Scientist: The target is a putative restriction endonuclease domain-containing protein from Actinomycetes.

Target sequence: MSETFDWSWLREVTAVPEITLDSYLDLPEDLSRQIEVEDGRIIHCESPSPSHQRISRNLVQAVLDATEKHDRDNHSCHEVNGELDVLFAEVPRFNYRRPDVVVYRCVPRDRGGCWKDKPIAGDVVVVAEVVFASTITEDLITKRKLYAKAGIPHYWIIRMAGDDGIAVSVERLRLSADQVYVSGGSAIRDRDLFAVQTSDPLEITVTWAQLDRGFPA

Starting minibinder: GLREQLNLLERMIKKAETFKSEKDPKILEYKLMIIKFKLFRVMEEVKKKIEEAEKEELSEEEEEEVEELIKKVFKSFRELGNLILELESQ

Modelled complex:
Amino acid sequence: MSETFDWSWLREVTAVPEITLDSYLDLPEDLSRQIEVEDGRIIHCESPSPSHQRISRNLVQAVLDATEKHDRDNHSCHEVNGELDVLFAEVPRFNYRRPDVVVYRCVPRDRGGCWKDKPIAGDVVVVAEVVFASTITEDLITKRKLYAKAGIPHYWIIRMAGDDGIAVSVERLRLSADQVYVSGGSAIRDRDLFAVQTSDPLEITVTWAQLDRGFPA
Amino acid sequence: GLREQLNLLERMIKKAETFKSEKDPKILEYKLMIIKFKLFRVMEEVKKKIEEAEKEELSEEEEEEVEELIKKVFKSFRELGNLILELESQ
């Protein structure tokens, strides 16, 4: 290759100031809803497809039904939301994500500060991501490492058929004592009766039909 | 591939041109941060693809195509980088 390029110049051009929680909160709301922050660096979030949103909403509803039953039986409090802001770290560098599905212990009313009414990673019991067939492996590895470092006990990966199809598999990961995810079970459409069937962290059963709600025929 | 990265760069240049009309300095600052991060990712991917192409045994025709594509990518890097610097200096 005879063509040369000044890579150090481009690296300098692409350098950005560190984003803190305070500077993030100073953003216009329309802009702040379009980003995530990784160790003080902005990550652009692309809009999900209709099928991705449909699967995520269906999963939220199915899991919410299970958590409400659990909470009544055990006098506990969980919330289930989609695309909810979760604070992973304010210091030493700001880290925040908006996972597709979050199951978290209810946030105490007396939690002060500017990140009230929303969970921190320590509140989260299950995080789930609905992934496109085109999702690259390094993006999944990065999320796995982040969630494990944050101590999130359960991480579920729901894979779509293509980039706008139905859910075809679910991989459940459980955090080990060594802070590494290990298999908690998996399900494949047309092989397994349920998309999710587990008693850990609570009794949850999700059928493929529940995830298919709103899809044609 | 390198062509996919070139197409992405060309779209990013068009997007960044629209930033010239952004009147809110805070919004402009964050738009620039987003495009800088995307450009950094493209930079890393292009470096990887060039290294891979240097290791392959390519035909003379394939080598000419890759070199021409690299020239276009480098031109787009310079164009976008200079546009970012221009926008930051306003």

None of these binders has been made or tested, so all structures and outcomes are predictions.

What does Y30→W, in the binder's second helix, do?

Colleague: It outperforms the start in silico and becomes the current lead. Tyrosine hydrogen-bonds to the backbone of target S23 and touches target L27 and L31, while tryptophan keeps only L27. A larger ring may suit this hydrophobic patch, but the contacts don't explain the gain.

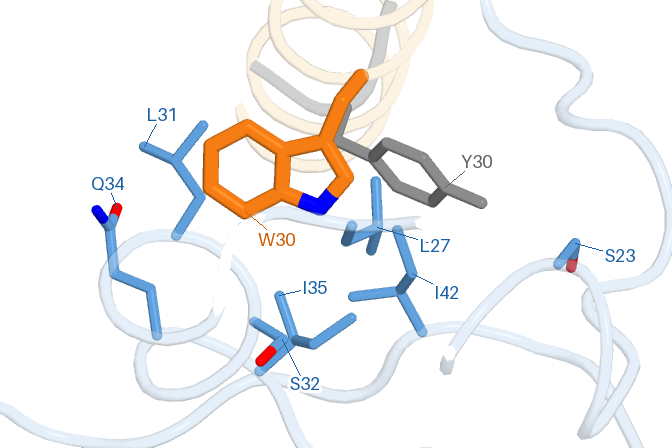
Y30→W near target S23, L27 and L31, with the old side chain gray, the new one orange and target residues blue. These views use one predicted model apiece and draw its polar contacts as dashes; only those that persist from model to model count as bonds in the text.

Scientist: What about R41→E with K47→Q?

Colleague: The prediction is about level, so the current lead stays. Glutamine keeps the contact with target W7 and replaces a like-charge approach to target R11 with a hydrogen bond. Position 41 loses only a faint touch on target H44.

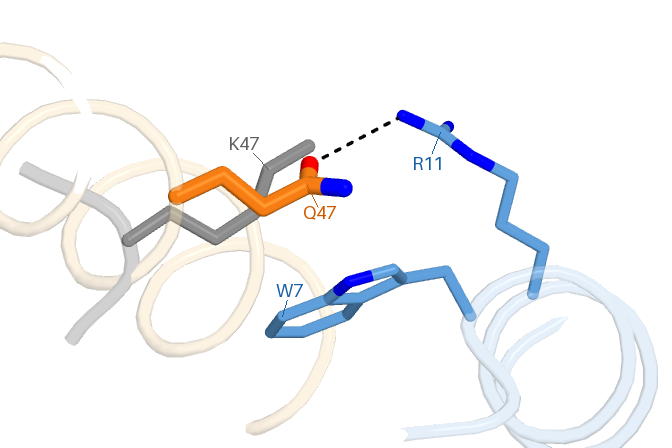
K47→Q beside target W7 and R11.

Scientist: And I34→E, V46→A and F74→W together?

Colleague: That mutant comes out behind in the prediction. Glutamate leaves target I35 for H44, and alanine gives up a marginal contact with target W7. In the third helix, W74 adds target E3 and T4 to F5 and W7. Putting a charge by a hydrophobic strand residue could be costly, but no mutation is isolated.

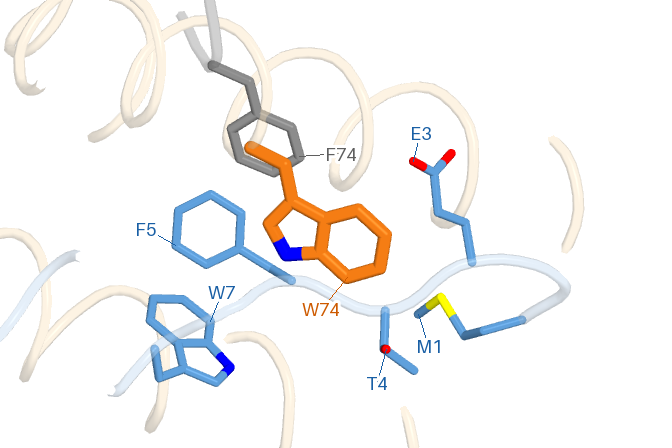
F74→W among target E3, T4, F5 and W7.

Scientist: Does E29→R change anything?

Colleague: By the model, binding is about as likely as before. Neither side chain at this second-helix position makes lasting contact with the target, which probably explains why reversing the charge matters little.

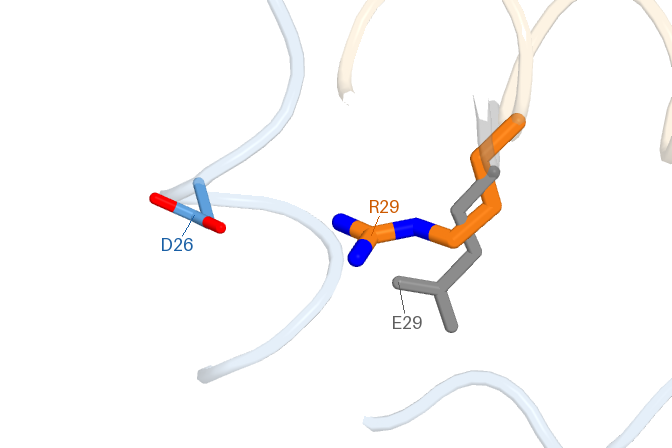
E29→R near target D26.

Scientist: How does I27→V with K47→E fare?

Colleague: It ties with the current lead in silico. Valine only grazes target P28, where isoleucine sat snugly. E47 forms a salt bridge to target R11, but binder E44 loses its own, so one pairing may simply replace another.

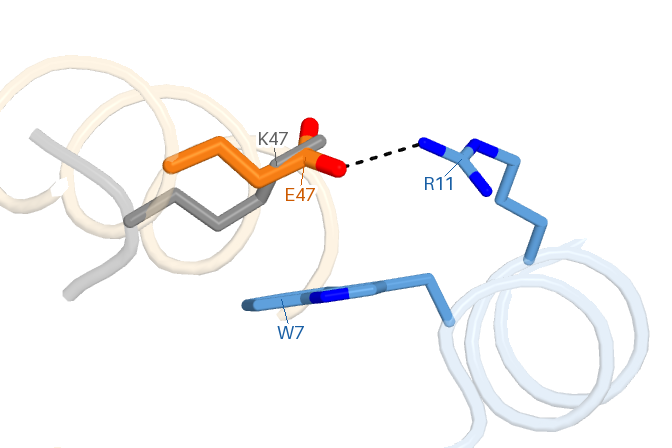
K47→E beside target W7 and R11.

Scientist: Suppose we combine W30→Y, M33→R and L85→Y.

Colleague: The combination underperforms in silico. Y30 still meets target L27, but reverses the earlier gain. R33 brings a charge against hydrophobic target V16 and I42, and Y85 loses leucine's hold on target W9 and V13. Any of these could contribute.

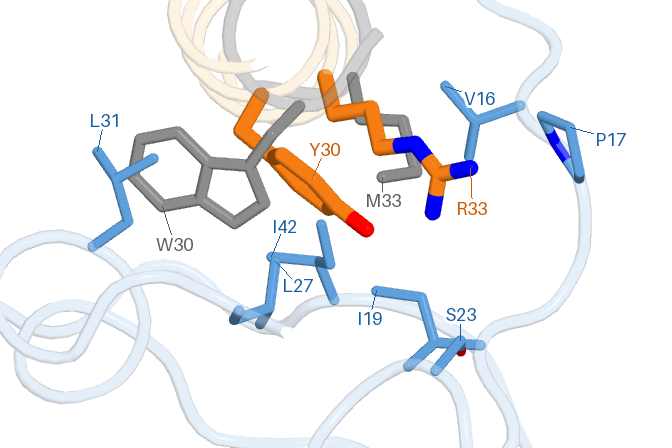
W30→Y and M33→R near target V16, L27 and I42.

Scientist: What happens with F40→Y alone?

Colleague: The model sees little difference. Either ring rests against T14 in the target's first helix, so the extra hydroxyl seems tolerated without adding much.

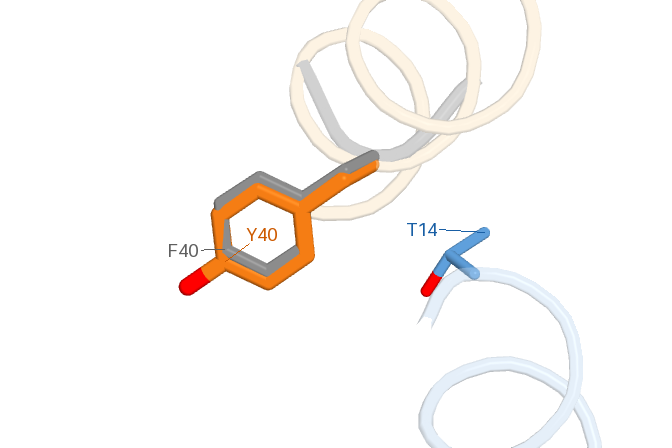
F40→Y against target T14.

Scientist: How about I27→T, K71→R and F77→L?

Colleague: They come out even in the prediction, leaving the current lead unchanged. Threonine loosens the contact with target P28, and position 71 just brushes target E3 either way. Leucine reaches the same target F5, W7 and L10 as phenylalanine, suggesting that position 77 needn't be aromatic.

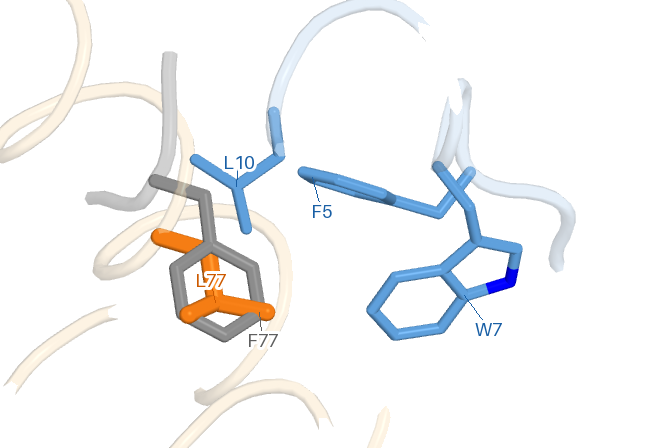
F77→L among target F5, W7 and L10.

Scientist: What do I27→Y and F37→A do together?

Colleague: This mutant is far more likely to bind, by the model, and becomes the current lead. Tyrosine extends from target P28 to L31 and D30, hydrogen-bonding to the latter. Alanine keeps target I42 but releases I43 and H44. Meanwhile, binder W30 gains target P28, and binder K38 gains target H44. Removing a bulky ring may let the helix settle better, though the two mutations can't be separated here.

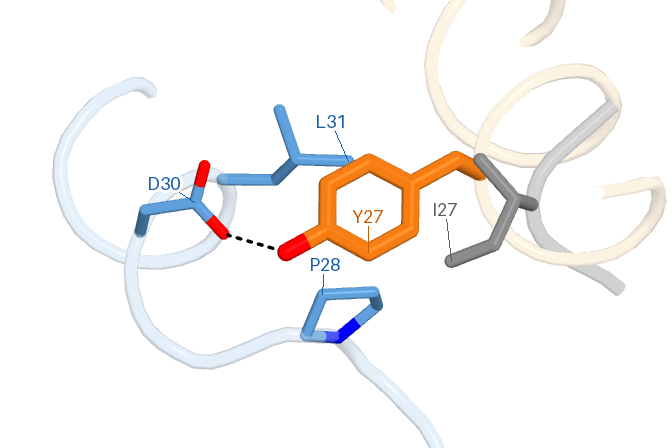
I27→Y beside target P28, D30 and L31.

Scientist: On that background, what about I34→F with K47→R?

Colleague: The pair falls far behind in the prediction. F34 spreads from target I35 to L27, L31, I42 and H44, while binder W30 loses target P28 and binder K31 loses target L31. R47 retains the like-charge approach to target R11. The ring may displace its neighbours despite its own added contacts, but arginine could share the blame.

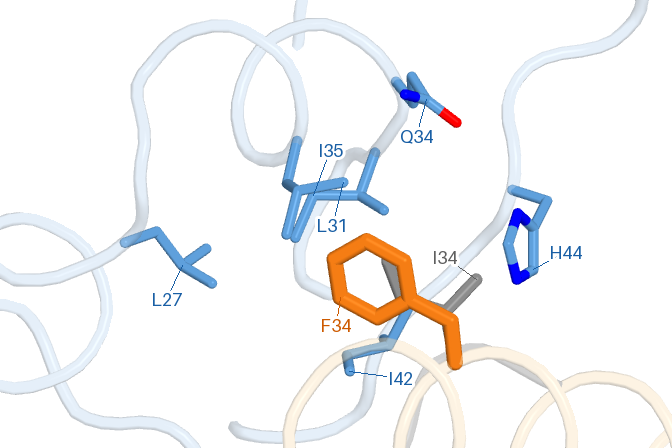
I34→F among target L27, L31, I35, I42 and H44.

Scientist: And R41→E by itself?

Colleague: It performs about the same in silico. In the current lead, R41 forms a salt bridge to target D139, whereas glutamate only skims target I42, I43 and H44. That bridge appears dispensable.

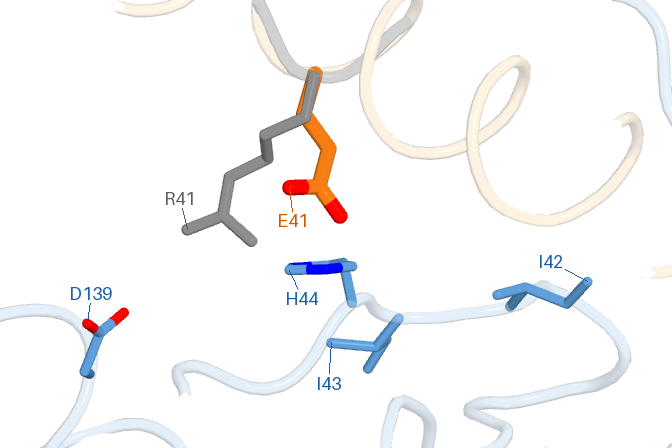
R41→E near target I42, H44 and D139.

Scientist: Where do Y27→T, K38→R and V66→T leave us?

Colleague: Ahead in the prediction, so all three enter the current lead. R38 keeps target H44 and adds a salt bridge to target E46, a plausible but unisolated source of the gain. Position 66 stays clear of the target. T27 gives up the hydrogen bond to target D30 and only grazes P28 and L31, so tyrosine isn't essential here. That hints that F37→A mattered in the earlier pair.

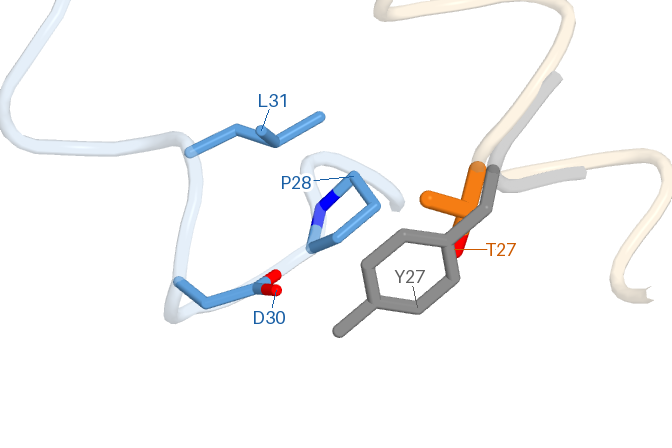
Y27→T near target P28, D30 and L31.

Scientist: What does A37→D do?

Colleague: It makes binding less likely, by the model. Aspartate still touches target I42, but binder R38 loses its bridge to target E46. A carboxylate probably pays a price for shedding water against this hydrophobic side chain.

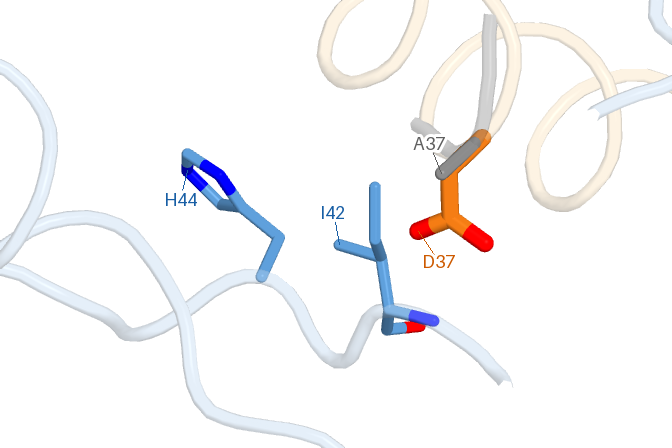
A37→D beside target I42 and H44.

Scientist: And K36→D with F74→W?

Colleague: This mutant underperforms by a wide margin in silico. Aspartate stays against target T14 and V16 but loses lysine's hydrogen bond to the backbone of target A15, as expected for a side chain that can't donate one. W74 keeps target F5 and W7 while losing E3 and T4. Both mutants containing W74 trail, though neither isolates it.

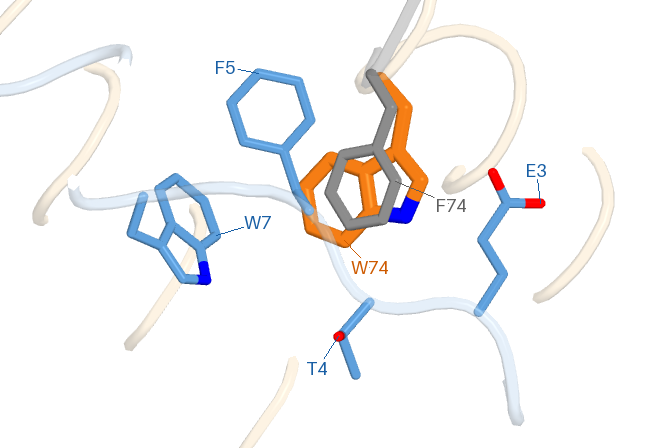
F74→W near target E3, T4, F5 and W7.

Scientist: What about R41→L with N82→V?

Colleague: It comes out behind the current lead in the prediction. Leucine trades the bridge to target D139 for contacts with target Q34, I35 and H44, and in the third helix valine sits closer against target W9. Binder W30 loses target I19 and P28. Since R41→E gave up the bridge harmlessly on an earlier lead, a shifted pose seems the likelier explanation.

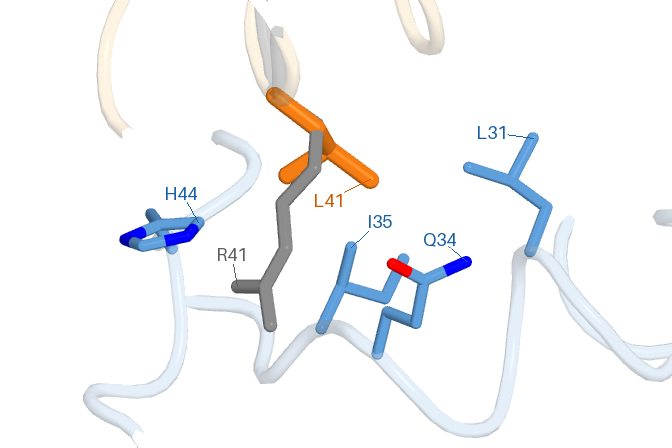
R41→L near target Q34, I35 and H44, with the old binder laid onto the new pose.

Scientist: Which design is best overall?

Colleague: The one carrying I27→T, Y30→W, F37→A, K38→R and V66→T. It far outperforms the start in silico, with a confidently predicted interface.

Final sequence: GLREQLNLLERMIKKAETFKSEKDPKTLEWKLMIIKARLFRVMEEVKKKIEEAEKEELSEEEEEETEELIKKVFKSFRELGNLILELESQ

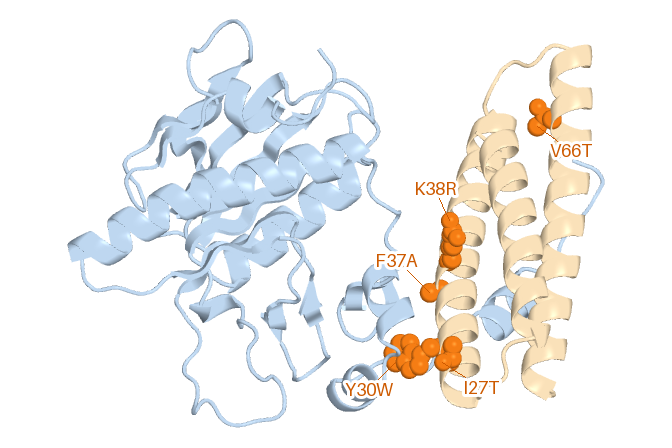
The whole final complex, with the target pale blue, the binder pale orange and side chains that differ from the start as orange spheres.

Scientist: So what does this target want from a binder?

Colleague: The predictions favor a largely hydrophobic face across two helices. Binder L39, F40, M43, F74, F77, I84 and L85 cover the target's stretch from F5 to T14. Tyrosine is tolerated at 40, and apparently leucine at 77.

Along the second helix, they favor tryptophan at 30 against target I19, L27 and P28, methionine at 33 against target V16, and isoleucine at 34 against target L31 and I35. Small, uncharged alanine suits 37, beside target I42. The best design's polar anchors include binder K36 to the backbone of target A15, R38 to target E46, and R78 to target E3, though none was varied alone. Positions 27, 29, 41 and 47 accept several side chains.

The clearest thing to avoid is aspartate at 37. Less certainly, because they came in combinations, the predictions disfavor charge at 33 or 34, aspartate at 36, leucine at 41, and larger rings at 34, 74 or 85, even where these add contacts.